The target is the Peptidase A2 domain-containing protein from Solanum.

Target sequence: MINQVVRGHRISFGDEELPFEGRMHNKALHVTLMCRDKIINRVLIDDGSDLNICPLSTLRQLKFDLGKLQQNQVNVRAFDGVQRDTLGAVNLDVQIGPAEFKVEFQVLDINTSYNLLLGRPFIHMAGAVPSTLHQLMKFVWKDQELVIYVEGSHSNGYAPIIDNISRGCDFYTVELVNATGDDLASPPMHTYAR

Starting binder: MEELKNAAIRALARVYERNKIKFSPEEAKKVERALRKIDEIIERGKREGLSKEDVLSEIVKVLAKGVFKNPKLRWELIMAYAKELRKLQ

Folding the sequences together gives this model.
């Protein structure tokens, strides 16, 4: 029961926290998390979604037993308006920063640019305040404000070193979860299209 | 495979430096124990022909819980490791 939790913190965002581009960008908010001993990048934070989504390919890369999916009768309408049936639901324990969450994902057989989507069910449960403008997400954890930085402009997590020469948000050899089963960090069918 | 261990060493060094953690004999023992486990993982990976992905998953497991008790430091270590791995490509 945390929707009524009164934290001792006011969550705010200052101009000094803007990414390198300042306000001149339209980047989505992607974070990195850990799940089942794998580092998962390109996790989309989408407060416009009323579901958390795990693409089937991600679940396969996590080596999850598909026979353990919880069957449900949830129909999902994608951003493009296309209705799809889910393959079921899965509860995954994820770590974002030092915080651990149990998150229910609807599993879809889709080809997307993200490895996981965290929608309003996660955002509200965590009491998280994402900012696409600042390219970071904040929430209160154990009476402390946590700041989760996106890939690219800062070191992930709690390493706020501005590293202009670290341009490799490229693949890890540990891009262990990738929609196409590629060993590369990003099979960006969608991600670098501009 | 040795580059994976070296990345872990650099990630550990970065976390200690950034957080100004005193490298006491107790801390050294924790680090040594973790590095020995990483050596064992790499040797098993070579012997059994494990994929790089499998070896990395095992190393991440060691780093996630095998060095620090503090969850913030655990997370910083994992992120530092991820950053060092990006440099290897």
């Amino acid at each position: 029961m945390i929707n009524q939790v009164v934290r001792g913190h006011r969550i705010s965002f200052g101009d000094e926290e803007l990414p390198f581009e300042g306000r001149m960008h339209n980047k989505a908010l992607h974070v990195t998390l850990m799940c089942r001993d794998k580092i998962i990048n390109r996790v989309l934070i989408d407060d416009g979604s009323d579901l958390n989504i795990c693409p089937l390919s991600t679940l396969r890369q996590l080596k999850f037993d598909l026979g353990k999916l919880q069957q449900n009768q949830v129909n999902v309408r994608a951003f493009d308006g296309v209705q799809r049936d889910t393959l079921g639901a899965v509860n995954l324990d994820v770590q974002i920063g030092p915080a651990e969450f149990k998150v229910e994902f609807q599993v879809l057989d889709i080809n997307t640019s993200y490895n996981l989507l965290l929608g309003r069910p996660f955002i509200h449960m965590a009491g998280a305040v994402p900012s696409t403008l600042h390219q970071l997400m904040k929430f209160v954890w154990k009476d402390q404000e946590l700041v989760i930085y996106v890939e690219g402009s800062h070191s992930n997590g709690y390493a706020p070193i501005i590293d202009n020469i670290s341009r490799g948000c490229d693949f890890y050899t540990v891009e262990l979860v990738n929609a196409t089963g590629d060993d590369l960090a990003s099979p960006p069918m969608h991600t670098y299209a501009r | 495979m040795e580059e994976l261990k070296n990345a872990a060493i650099r990630a550990l060094a970065r976390v200690y430096e950034r957080n100004k953690i005193k490298f006491s004999p107790e801390e050294a023992k924790k680090v040594e124990r973790a590095l020995r486990k990483i050596d064992e993982i790499i040797e098993r990976g070579k012997r059994e022909g494990l994929s790089k992905e499998d070896v990395l998953s095992e190393i991440v497991k060691v780093l996630a819980k095998g060095v620090f008790k503090n969850p913030k430091l655990r997370w910083e270590l994992i992120m530092a490791y991820a950053k060092e791995l990006r440099k290897l490509q």

All structures and effects on binding here are computed predictions, not measurements.

## Mutant 1

Binder Leu56 makes no steady contact, while Lys72 rests on target Pro98 and Trp141 and hydrogen-bonds to Gln144. What does Leu56→Trp/Lys72→Glu do?

Result: The pair is predicted to weaken binding greatly, so the starting binder remains the reference. No reliable bound arrangement emerges, and neither edit can be singled out.

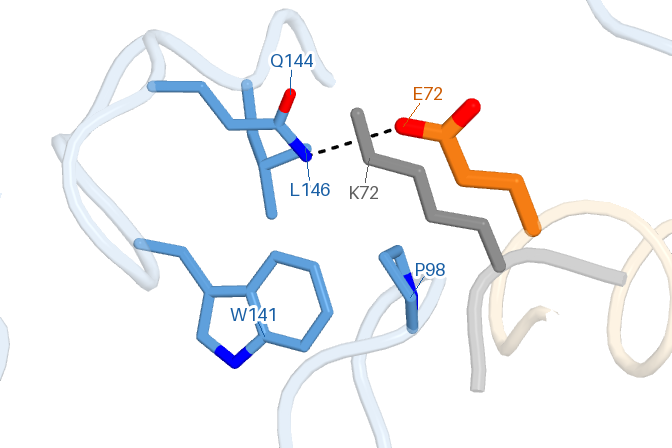
Lys72→Glu, with the old side chain gray, the new one orange, and target Pro98, Trp141, Gln144 and Leu146 blue. The close-ups each come from a single predicted structure, whose polar contacts are dashed; the text goes by what most predictions agree on, which may be fewer bonds.

## Mutant 2

Binder Lys61 forms a salt bridge with target Asp37, and Met79 touches target Thr32. How does Lys61→Ala/Met79→Arg fare?

Result: Predicted binding weakens sharply. The binder cannot be placed reliably; losing the bridge or partly burying a charge could be responsible.

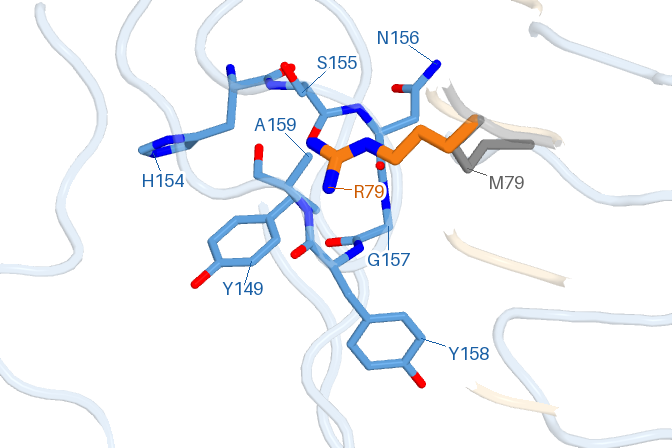
Met79→Arg, overlaid on the reference near target Tyr149, His154 and Tyr158.

## Mutant 3

Binder Trp75 lies across target Thr32, Leu33, Gln95 and Gly97. What follows from Trp75→Ile?

Result: This edit alone is predicted to weaken binding greatly, leaving the placement uncertain. Isoleucine is hydrophobic too, but probably cannot cover the same surface as the broad indole ring.

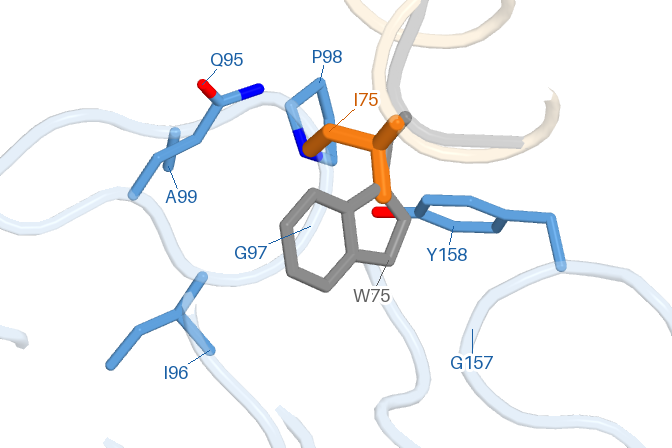
Trp75→Ile, overlaid on the reference near target Gln95, Ile96 and Gly97.

## Mutant 4

Binder Lys52 has no steady partner, while Ser57 hydrogen-bonds to target Lys38 and the Asp37 backbone. What happens with Lys52→Gln/Ser57→Arg?

Result: Much weaker binding is predicted, with no dependable complex. Arginine may be too bulky for serine's place, though its effect is not isolated.

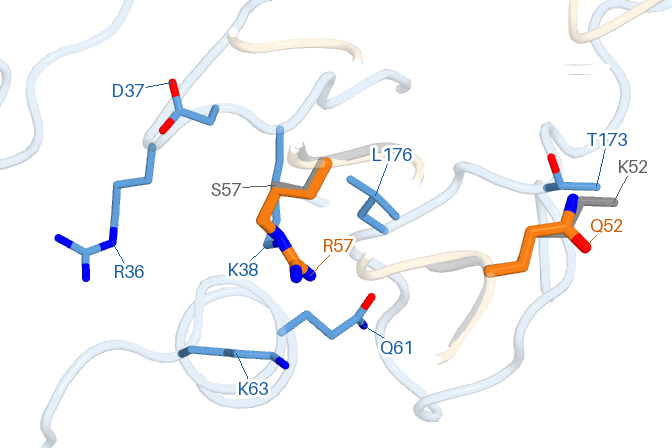
Lys52→Gln/Ser57→Arg, overlaid on the reference near target Asp37, Lys38 and Lys63.

## Mutant 5

Binder Lys72 contacts target Pro98, Trp141 and Gln144, and Ile78 touches target Met34 and Ile39. What does Lys72→Phe/Ile78→Pro, both in helix 4, do?

Result: The pair is predicted to strengthen binding greatly, and this mutant becomes the reference. Phe72 meets target Pro98, Trp141, Leu146 and Met189, while Pro78 keeps only Met34. The binder shifts, bringing Trp75 and Met79 onto target Met34 and Lys65 into a salt bridge with target Asp37. An aromatic ring plausibly suits the nonpolar patch better than lysine, but proline may also contribute by reshaping the helix.

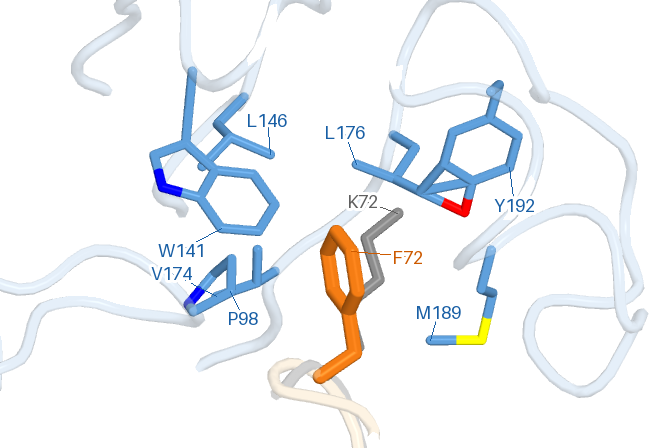
Lys72→Phe near target Pro98, Trp141, Leu146 and Met189, with the old binder superimposed.

## Mutant 6

Binder Lys65 now pairs with target Asp37, and Pro78 touches target Met34. How does Lys65→Arg/Pro78→Asn compare?

Result: Modelled binding weakens greatly, and no trustworthy placement remains. Arginine keeps the charge, so polar asparagine beside methionine is a plausible but unproven cause.

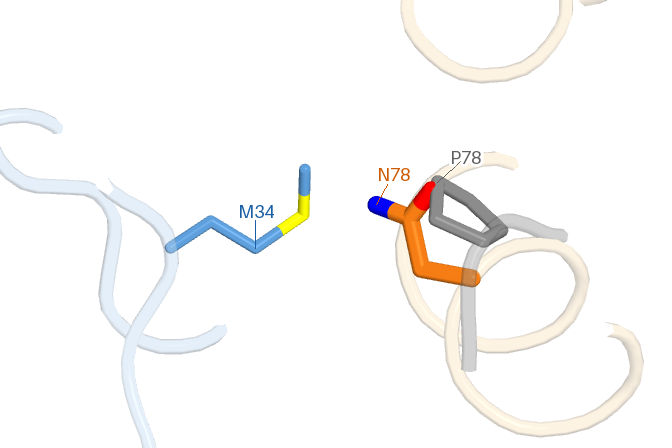
Pro78→Asn, overlaid on the reference beside target Met34.

## Mutant 7

Binder Lys61, in helix 3, now touches target Asp37 without a salt bridge. What does Lys61→Arg change?

Result: The edit is predicted to strengthen binding and joins the reference. The binder shifts, and Arg61 both touches target Asp37 and forms a salt bridge with it. Arginine's longer reach and broad charged tip probably fit the carboxylate better.

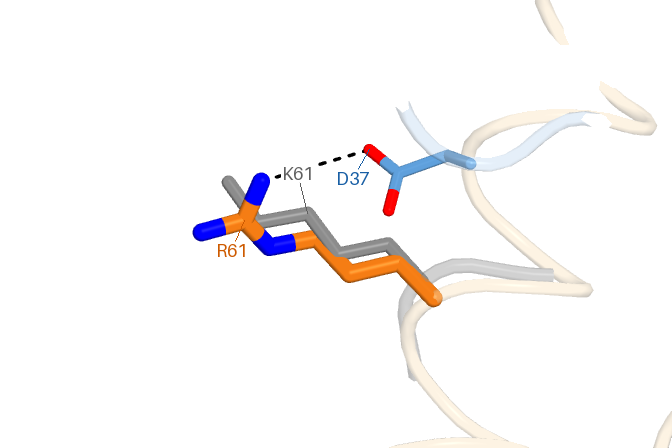
Lys61→Arg beside target Asp37.

## Mutant 8

Binder Trp75 covers target Leu33, Met34, Gln95, Ile96 and Gly97, while Arg86 grazes target Ser153 and His154. What comes of Trp75→Met/Arg86→Leu?

Result: Predicted binding is far weaker, with the binder's position unresolved. Losing the indole is the likely cause, given mutant 3, although Leu86 may contribute.

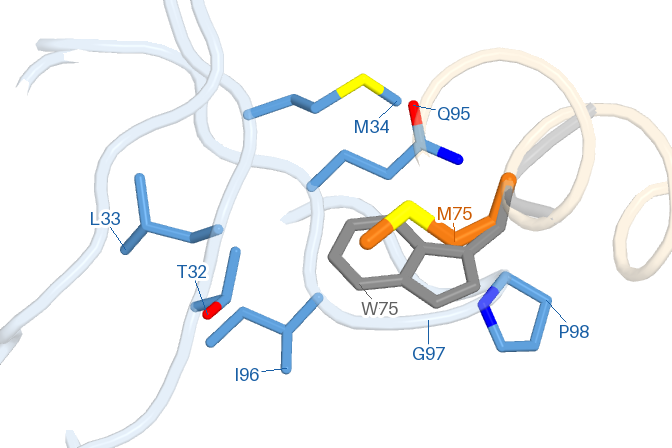
Trp75→Met, overlaid on the reference near target Leu33, Met34 and Gln95.

## Mutant 9

Binder Trp75 spans that same patch, and the terminal Gln89 brushes target Asn156 and Tyr158. What about Trp75→Tyr/Gln89→Arg?

Result: Together they are predicted to weaken binding greatly. In the shifted complex, Tyr75 reaches only target Gly97 and Arg89 has no steady partner, though Met79 gains target Thr32. A smaller aromatic ring seems unable to span the patch.

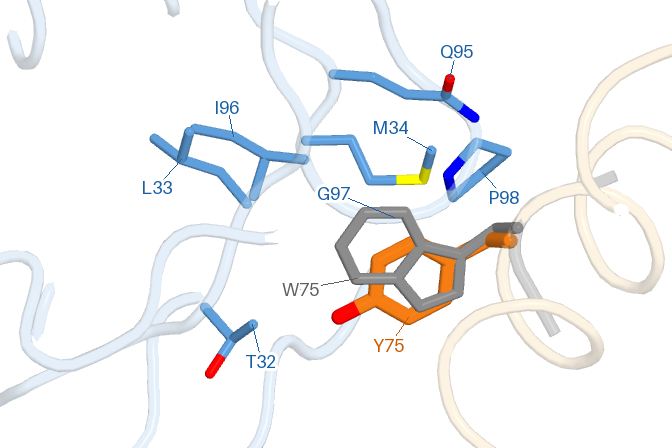
Trp75→Tyr near target Leu33, Met34, Gln95 and Gly97.

## Mutant 10

Binder Leu4, in helix 1, makes no steady contact, and Ala64, in helix 3, only skims target Met34. What does Leu4→Tyr/Ala64→Asn do?

Result: Predicted binding strengthens, and both edits enter the reference. The binder shifts, with Asn64 lying against target Met34 and hydrogen-bonding to Gln95. Tyr4 finds no steady partner, so the new amide is the likelier contributor, though it is not tested alone.

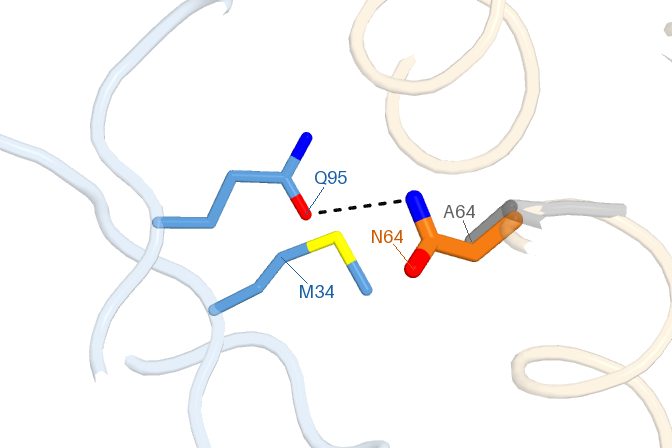
Ala64→Asn beside target Met34 and Gln95.

## Mutant 11

Binder Asn64 contacts target Met34 and Gln95, and Arg74 lightly brushes that glutamine. How does Asn64→Lys/Arg74→Gly fare?

Result: A large weakening of binding is predicted. The binder moves: Lys64 keeps target Met34 but trades the Gln95 hydrogen bond for a salt bridge to Asp37, Gly74 grazes target Met34 and Gln95, and Arg86 gains target Phe171. The lost bond, or glycine loosening the helix, may outweigh these gains.

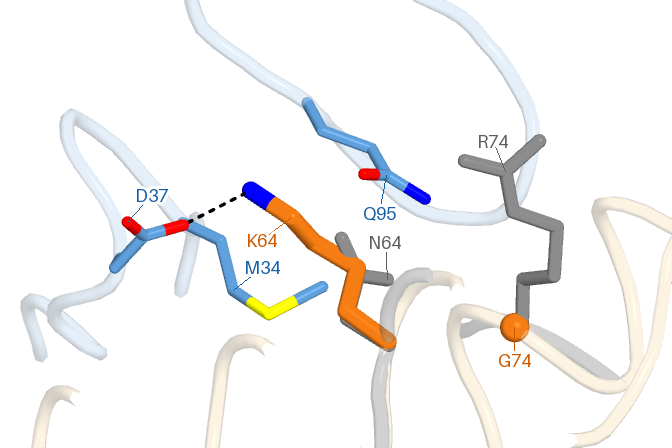
Asn64→Lys/Arg74→Gly near target Met34, Asp37 and Gln95, with the old binder superimposed.

## Mutant 12

Binder Pro71 sits against target Pro98 and Trp141, and Met79 against target Met34 and Ile39. What follows from Pro71→Val/Met79→Tyr?

Result: These edits are predicted to weaken binding severely. Either could disturb the nonpolar fit, but there is no reliable complex to show how.

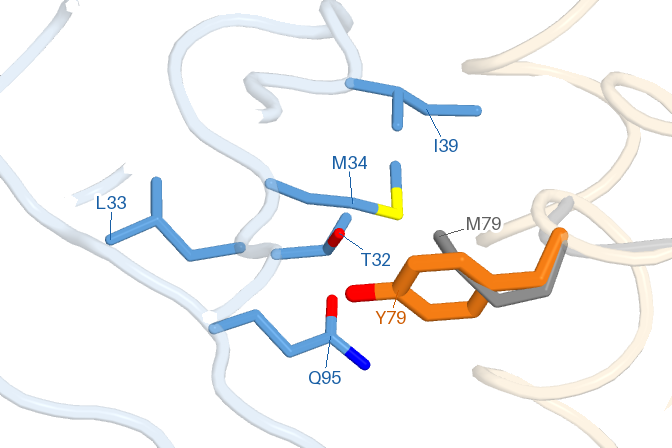
Met79→Tyr, overlaid on the reference near target Thr32, Met34 and Ile39.

## Mutant 13

Binder Asp54 forms a salt bridge with target Lys63. What is the effect of Asp54→Gln?

Result: The edit is predicted to weaken binding. The binder shifts and neutral Gln54 holds no steady contact, suggesting that the negative charge matters.

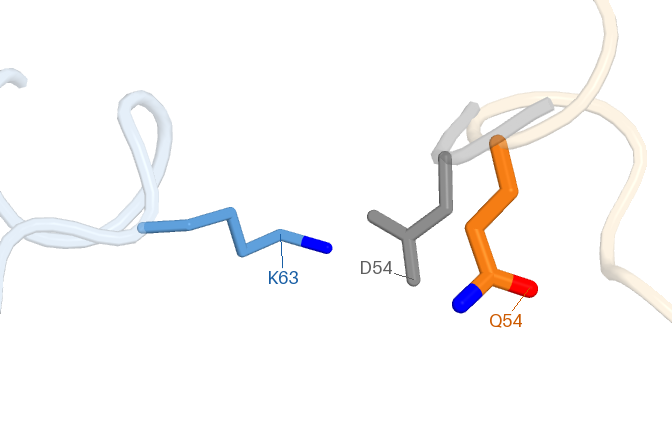
Asp54→Gln near target Lys63.

## Mutant 14

Binder Asp54 pairs with target Lys63, while Phe72 rests on target Pro98, Trp141 and Leu146. What does Asp54→Trp/Phe72→Met do?

Result: Weaker binding is predicted. Trp54 has no steady partner, and Met72 retains only target Pro98. As the binder moves, Lys65 replaces Arg61 in the bridge to target Asp37, whose backbone gains a hydrogen bond from binder Ser57. Both the lost charge and the lost ring may matter.

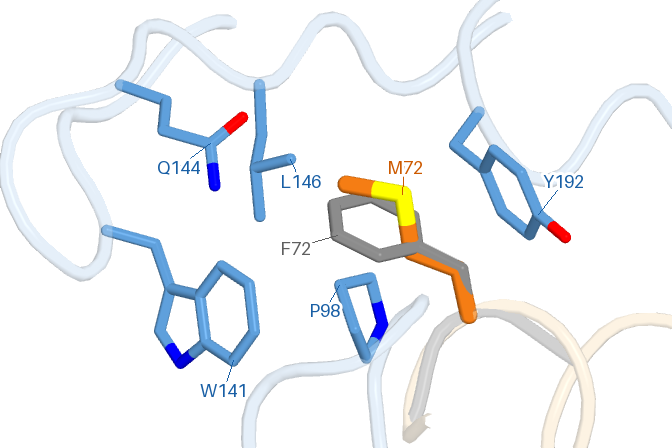
Phe72→Met near target Pro98, Trp141 and Leu146, with the old binder superimposed.

## Mutant 15

Binder Ser57 hydrogen-bonds to target Lys38. How does Ser57→Glu compare?

Result: Computed binding weakens. In the shifted complex, Glu57 forms a salt bridge with target Lys63 but also presses against Asp37. That aspartate loses binder Val60 and gains a bridge from binder Lys65. Repulsion between the neighboring carboxylates probably outweighs the new bridges.

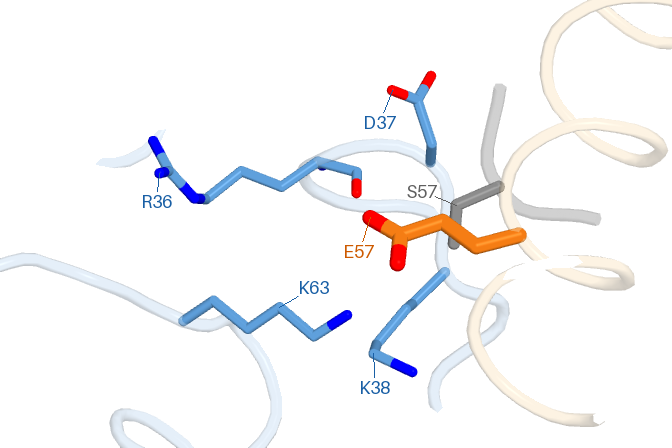
Ser57→Glu near target Asp37, Lys38 and Lys63.

## Mutant 16

Binder Arg61 bridges to target Asp37, and Arg74 grazes target Gln95. What happens with Arg61→His/Arg74→Thr?

Result: Binding is predicted to stay about the same, so the reference is kept. His61 hydrogen-bonds to target Asp37 and Thr74 to target Gln95. Binder Lys65 gains a salt bridge with target Glu100, while Asn64 loses its contact with target Met34. The gains and losses may cancel.

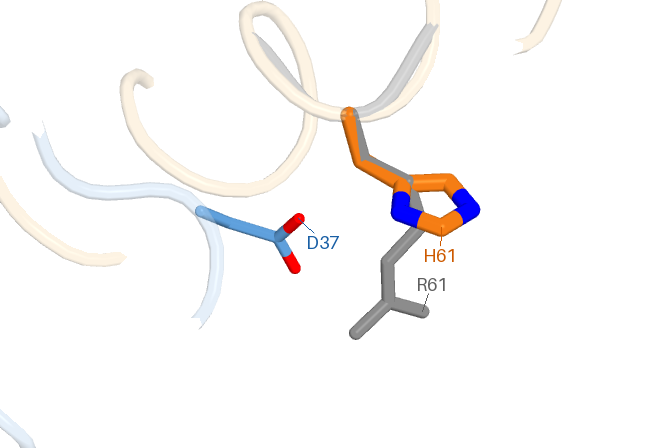
Arg61→His beside target Asp37, with the old binder superimposed.

## What this target wants

The best design overall is mutant 10, carrying Leu4→Tyr/Lys61→Arg/Ala64→Asn/Lys72→Phe/Ile78→Pro. It is predicted to bind much more strongly than the starting binder.

Final binder: MEEYKNAAIRALARVYERNKIKFSPEEAKKVERALRKIDEIIERGKREGLSKEDVLSEIVRVLNKGVFKNPFLRWELPMAYAKELRKLQ

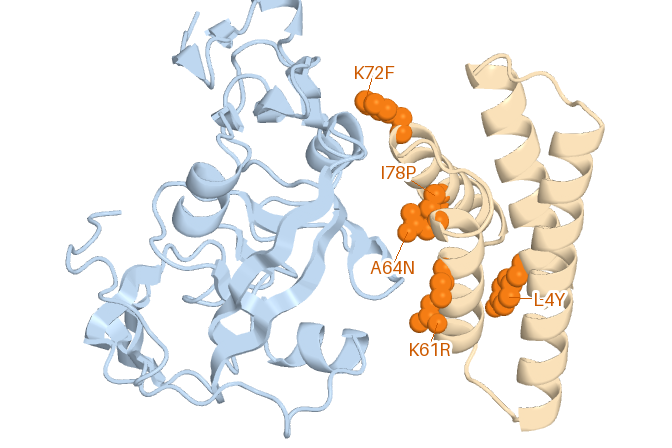
The final complex, with the target pale blue, the binder pale orange and the changed side chains as orange spheres.

On binder helix 4, the predictions favor a nonpolar face built around Trp75, whose large ring spans target Leu33, Met34 and Gln95 through Gly97. Pro71 and aromatic Phe72 cover the patch at target Pro98 and Trp141, while Pro78 and Met79 meet target Met34. Of these positions, only 75 is tested alone.

On helix 3, they favor matched polar groups: acidic Asp54 for target Lys63, small, neutral Ser57 for target Lys38, Arg61 for target Asp37, and the Asn64 amide for target Gln95. Histidine at 61 appears tolerated alongside Thr74.

The predictions argue against shrinking Trp75, removing the charge at 54, or placing an acid at 57. More tentatively, since the evidence comes from paired edits, they disfavor arginine at 57, lysine at 64, glutamate or methionine at 72, asparagine at 78, and arginine or tyrosine at 79.